Student: How can a small protein hold on to a site where polar backbone groups, lysines and a few greasy side chains lie close together? The target is a DUF3297 family protein from Phenylobacterium, possibly just one domain of it.

Target: MSDTPPDRLAISPNSPYYDAACLERGVGVRFKGVEKTNVDEYCVSEGWVRLSVGATVDRKGNAMTVKLQGPVEPYFRDTPEA

Starting minibinder: SREARVDAIVDEVADPADRRIRRQAKSSLRRYVRSEGVSVSREDIERYYRQMRRAARRGERRVDFPLPNGDELSQRPPPAQ

Tutor: It has to cover the greasy parts without stranding the polar ones. The structures and outcomes we discuss are all computed, with no lab measurement behind them.

At the start, the binder's second strand pairs with a target strand through backbone hydrogen bonds, E72 to target K67 and S74 to target T65. E72 also forms a salt bridge with target R50. Binder Q75, L73 and D71 rest against target M64, V66 and L68, respectively. From the binder's second helix, S28 meets M64, R31 meets G54 and M64, and Y32 meets V66, while E36, in the following loop, lies on L68.

Each trial changes the binder and is compared with the best design so far, the reference.

Student: What does S28→I/N69→G/G70→E do?

Tutor: It is predicted to bind far worse. Helix residue S28 sits against target M64, G70 only grazes target K67 and Q69, and N69 has no lasting contact. Isoleucine may crowd the methionine, or moving the glycine may strain the turn into the strand. The variant has no reliable placement on the target, so its contacts are unknown.

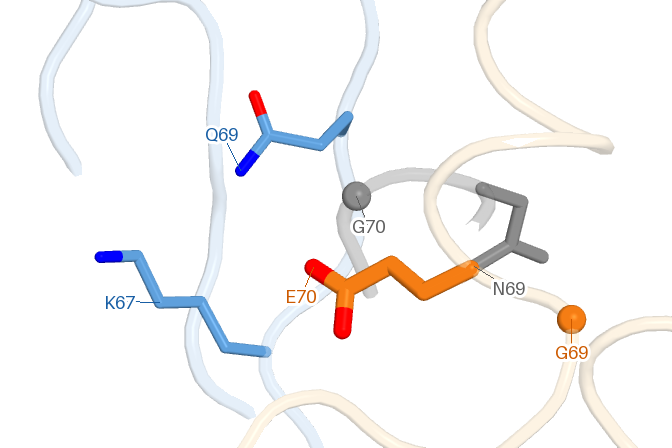
G70→E and N69→G near target K67 and Q69, overlaid on the reference pose, with old side chains gray, new ones orange and target residues blue. Throughout, dashed lines are the polar contacts of just the one model drawn; the text follows the consensus of the predictions, so the two can differ.

Student: And E36→G/N69→Y/L73→V?

Tutor: Predicted affinity is much lower, and the binding arrangement is uncertain. Glycine removes the side chain lying on target L68, and valine shortens the one reaching target V66. Thinner packing is a plausible cause, though the bulky loop tyrosine may contribute.

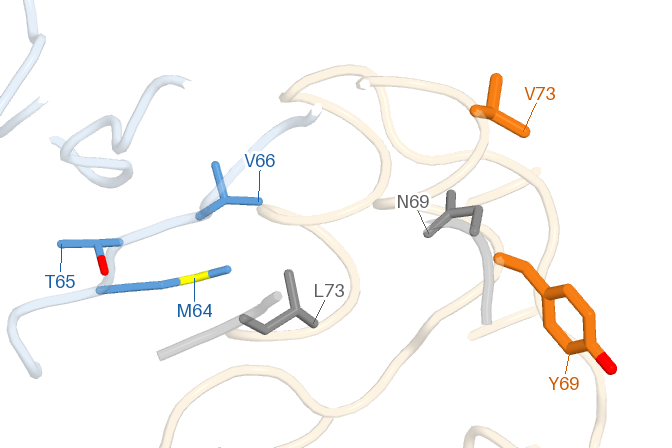
N69→Y and L73→V overlaid on the reference pose, with target M64, T65 and V66.

Student: What about D71→N/E72→Q/S74→A, all in the pairing strand?

Tutor: The calculation strongly disfavors it and settles on no dependable complex. Shapes change little, but the acids beside target L68 and R50 lose their charge. Alanine could still make S74's backbone bond, although it favors strands less than serine does.

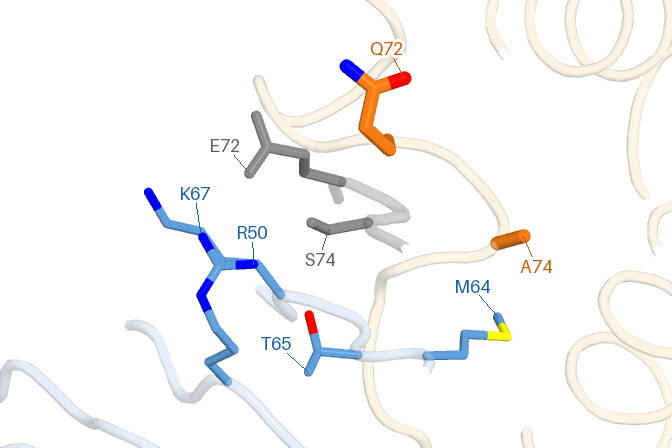
S74→A and E72→Q overlaid on the reference pose, with target R50, M64, T65 and K67.

Student: How does R31→L/R76→N/P78→S fare?

Tutor: Predicted binding is reduced, with the docking left in doubt. R31 lies across target G54 and M64, and leucine, though hydrophobic, lacks its reach. In the loop, R76 just brushes target N62 and P78 makes no steady contact. Their share cannot be separated.

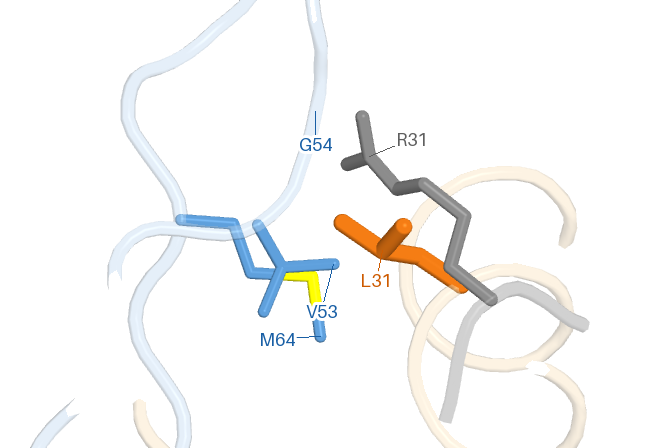
R31→L overlaid on the reference pose, with target V53, G54 and M64.

Student: Suppose we take Q24→N/D71→I/Q75→Y.

Tutor: That is predicted to destabilize the complex greatly, leaving no trustworthy pose. D71 and Q75 cover target L68 and M64 at opposite ends of the pairing, while helix residue Q24 has no regular partner. Isoleucine removes a charge near the turn and tyrosine adds bulk, and either might disturb the fit.

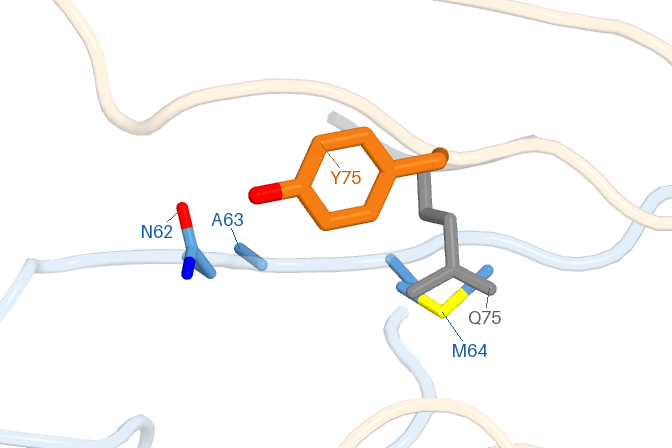
Q75→Y with target N62, A63 and M64.

Student: What happens with S35→D alone?

Tutor: It is predicted to bind better and becomes the reference. Neither serine nor aspartate at this helix position keeps a target contact, and E72's salt bridge to target R50 disappears, so the contacts do not explain the gain. Extra negative charge might suit a site bearing lysines, but that is conjecture.

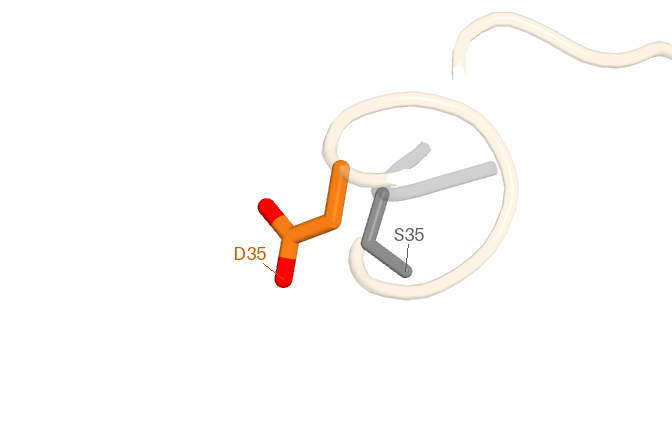
S35→D, with no target residue near enough to draw.

Student: From there, D35→E/S74→V/R76→Q?

Tutor: Predicted binding is sharply reduced, and the placement is unreliable. In the new reference R76 hydrogen-bonds to target N62, which a shorter glutamine might not reach. Valine adds a branch where S74 pairs with target T65, and position 35, still away from the target, gains length.

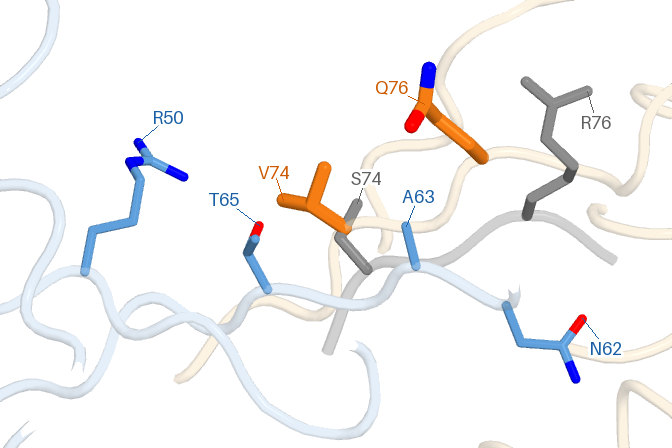
S74→V and R76→Q with target R50, N62, A63 and T65.

Student: How about Y32→W/E36→K/L73→K?

Tutor: This variant is predicted to bind much worse, with no clear docking. Y32 and L73 both cover target V66, so a larger ring and a charged amine arrive at one greasy spot. Position 36, on target L68, also turns positive near the target's own K36, which may repel it.

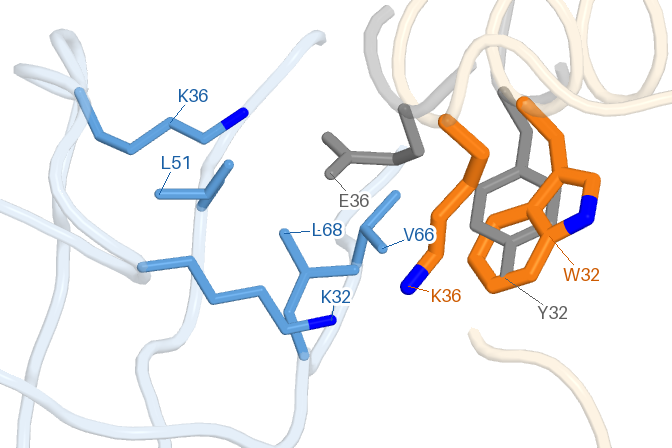
Binder E36→K and Y32→W overlaid on the reference pose, with target K32, K36, L51, V66 and L68.

Student: And shortening side chains with R31→A/D71→A/E72→D?

Tutor: Predicted affinity is far lower, and the pose is doubtful. In this reference, R31 leans on target V53, and D71 both covers target L68 and hydrogen-bonds to the backbone of Q69. Alanines offer little for those jobs. Aspartate is also a poorer strand former than glutamate, which may matter opposite target K67.

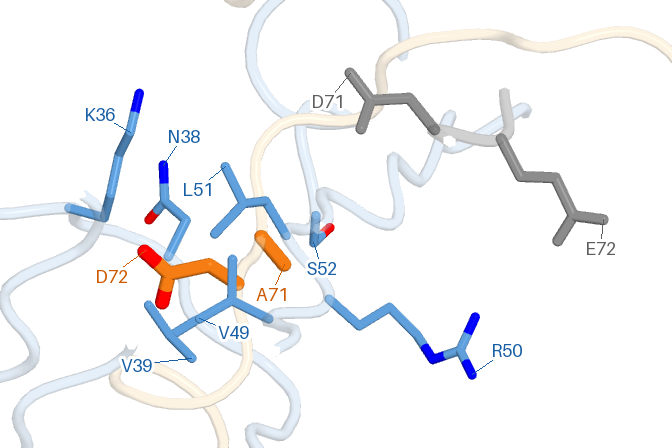
E72→D and D71→A overlaid on the reference pose, with target K36, N38, V39, V49, R50, L51 and S52.

Student: What comes of R31→Q/E36→D/E72→P?

Tutor: It is heavily disfavored by the calculation, which cannot place it with confidence. Proline has no backbone NH to donate, so it is a likely obstacle where position 72 pairs with target K67. The other changes shorten the side chains on target V53 and L68.

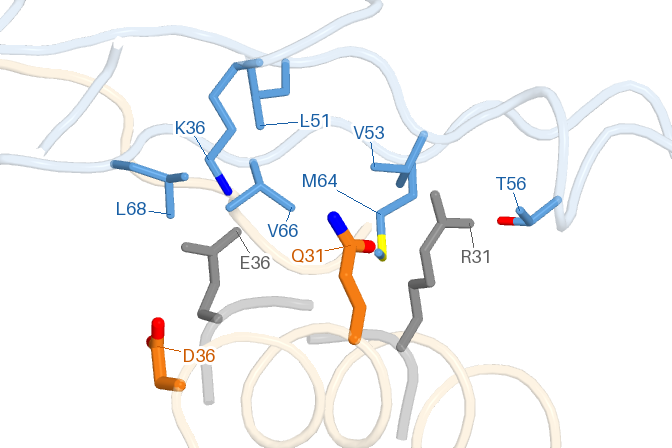
Binder E36→D and R31→Q overlaid on the reference pose, with target K36, L51, V53, T56, M64, V66 and L68.

Student: What does R5→E do, in the first helix?

Tutor: Predicted binding is essentially unchanged, so the reference stays. Neither residue holds a contact with the target. This suggests that making the binder more negative just anywhere is not enough.

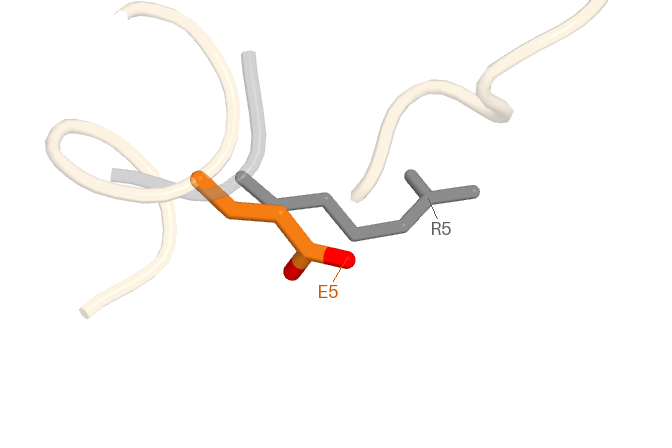
R5→E, with no target residue within drawing range.

Student: And R31→K/E36→V/Q75→D?

Tutor: It is predicted to destabilize the complex severely, and no convincing arrangement emerges. Lysine keeps the charge of R31, which rests on target V53, but valine removes the acid beside target L68. Aspartate puts a short, charged group where Q75 lies on target M64, probably a poor match for methionine.

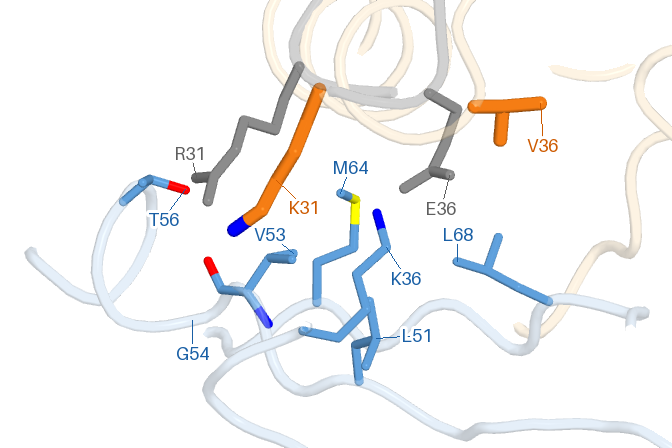
Binder R31→K and E36→V overlaid on the reference pose, with target K36, L51, V53, G54, T56, M64 and L68.

Student: What about E36→K/Q75→L/R76→Y?

Tutor: Predicted affinity is again much lower, with uncertain geometry. Leucine seems a reasonable neighbor for target M64, but tyrosine replaces the arginine bonded to target N62, and the charge beside target L68 is reversed. Every variant that alters E36 has fared badly, though always with other changes present.

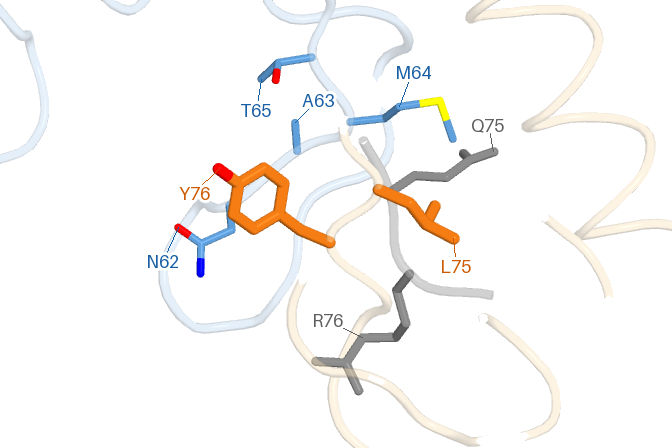
R76→Y and Q75→L with target N62, A63, M64 and T65.

Student: How does Q24→R/G37→P/E72→I turn out?

Tutor: Predicted binding is improved, and all three changes enter the reference. I72 keeps the backbone bond to target K67 and now also nestles against that residue. Isoleucine favors strands and can lie along a lysine's hydrocarbon stem. Positions 24 and 37 have no steady contact before or after, though proline may stiffen the loop beside E36. Elsewhere, S28 regains target M64, and binder R62 bonds to the backbone of target A63. No single change can claim the gain.

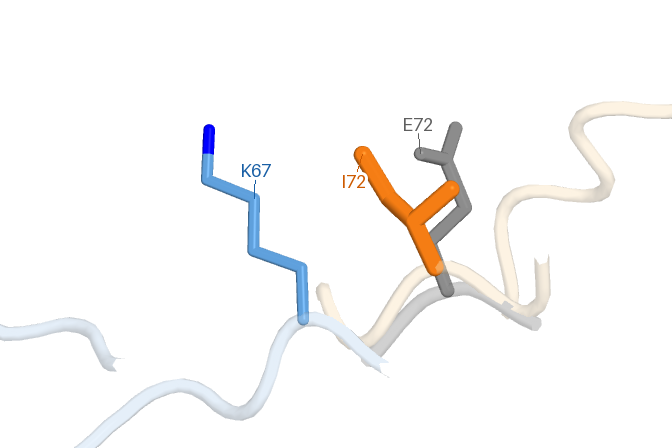
E72→I with target K67.

Student: On that background, D71→R/Q75→V/R76→A?

Tutor: It is predicted to bind far worse and has no credible pose. Valine replaces the glutamine on target M64, and R76 has no stable contact to lose in this reference. D71 is my suspect, since a long, positive arginine is unlikely to reproduce its fit on target L68 and its bond to the Q69 backbone.

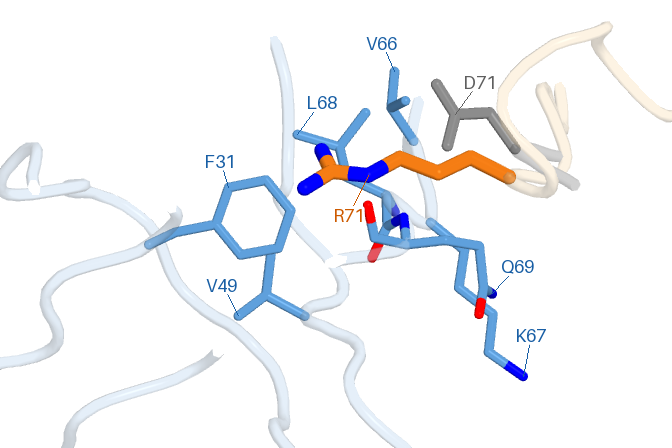
D71→R overlaid on the reference pose, with target F31, V49, V66, K67, L68 and Q69.

Student: What of S27→E/F65→V/L67→F?

Tutor: The calculation favors it, making it the new reference. None of these positions, one in the second helix and two in the first strand, keeps a target contact before or after. Yet L73 now reaches target M64, while Y32 leaves target V66 and binder R62 loses its bond to target A63. Repacking within the binder may shift how it presents its strand.

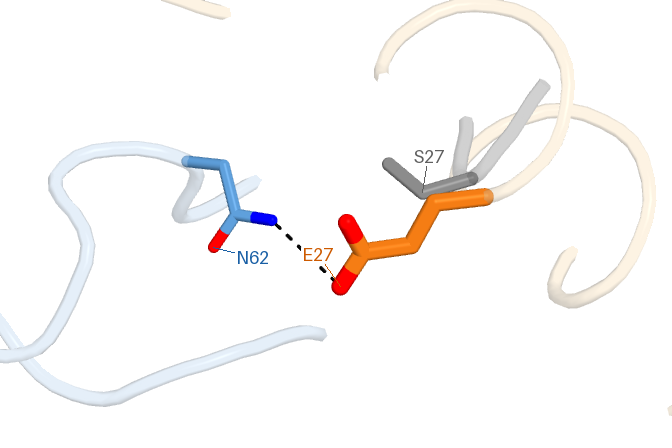
S27→E with target N62.

Student: And P37→G/S74→R/Q75→L?

Tutor: Predicted affinity is lower. R74 still pairs with target T65, L75 still rests on target M64, and position 37 stays out of contact, so the contacts give no explanation. Glycine might loosen the loop, or arginine might be unwelcome near the target's positive residues.

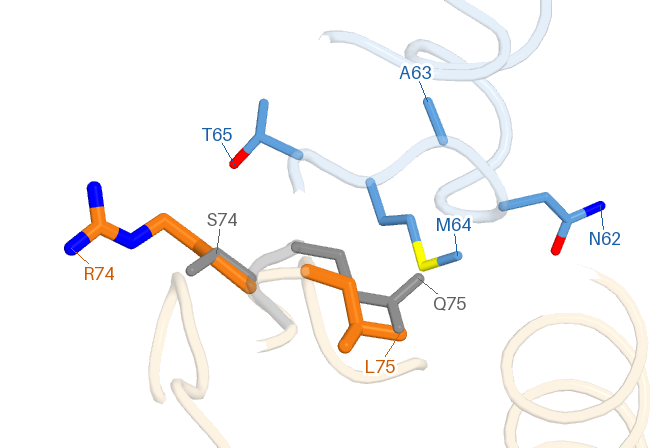
S74→R and Q75→L with target N62, A63, M64 and T65.

Student: What happens with R24→A/I72→E/Q75→V?

Tutor: It is predicted to bind about as well as the reference, which is kept. Alanine gives up the contact R24 now has with target N62. E72 keeps the backbone bond but trades packing on target K67 for the salt bridge to target R50, and V75 still covers target M64. Y32 returns to target V66, and R76 bonds to the backbone of target K60. Gains and losses may cancel, but neither I72 nor Q75 appears indispensable.

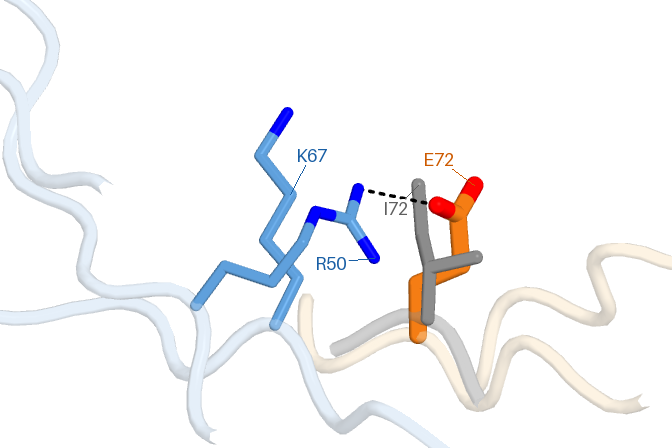
I72→E with target R50 and K67.

Student: And P37→G/R50→L/I72→E?

Tutor: Predicted binding is greatly reduced, and the model cannot dock it reliably. Position 72 gives up the isoleucine that lies on target K67, but that same change was tolerated in the previous trial. Suspicion therefore falls on P37 and the binder's own R50, in its third helix. Neither has a steady target contact, so any effect may work through the binder's shape. Both trials containing P37→G lose ground, though neither isolates it.

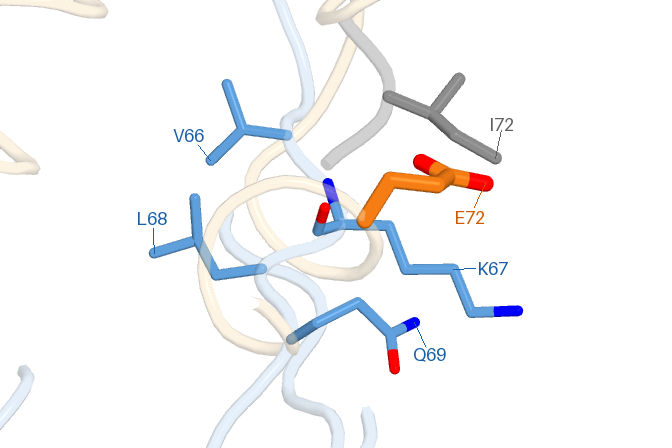
I72→E overlaid on the reference pose, with target V66, K67, L68 and Q69.

Student: Which design is best overall?

Tutor: The one carrying Q24→R/S27→E/S35→D/G37→P/F65→V/L67→F/E72→I. It is predicted to bind far better than the start, with a confidently modelled interface.

Final design: SREARVDAIVDEVADPADRRIRRRAKESLRRYVRDEPVSVSREDIERYYRQMRRAARRGERRVDVPFPNGDILSQRPPPAQ

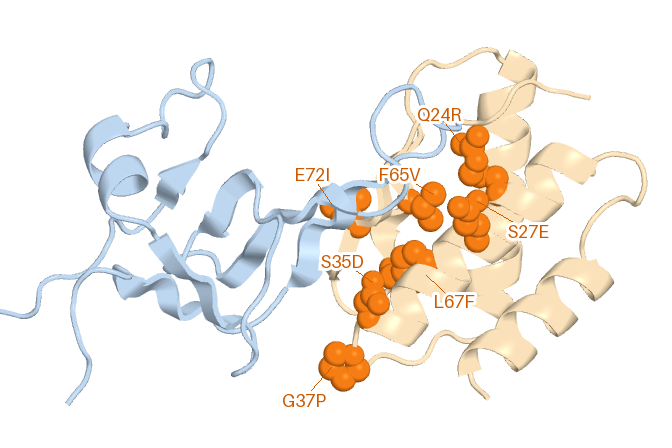
The whole final complex, with the target pale blue, the binder pale orange and side chains that differ from the start as orange spheres.

Student: So what does this target want from a binder?

Tutor: The predictions favor a strand that pairs with the target's, through binder positions 72 and 74 bonding to K67 and T65. Isoleucine at 72 packs against the lysine, although glutamate can also serve, and the small serine stays at 74.

They also favor covering the target's hydrophobic row. Binder L73 spans M64 and V66, and S28, R31 and Q75 gather around M64, with valine tolerated at 75 in one combination. R24 adds a seemingly optional contact with target N62. Two binder acids flank L68: D71 also bonds to the target's Q69 backbone, and E36 forms a salt bridge with target K36.

Away from direct contact, the calculation favors D35, the only gain traced to a single change, and designs carrying P37 and the E27, V65 and F67 set. It disfavors combinations that remove either flanking acid, replace R31, shorten or charge L73, put proline in the pairing strand, or return position 37 to glycine. Those warnings come from grouped changes, so they mark risks without proving any one residue responsible.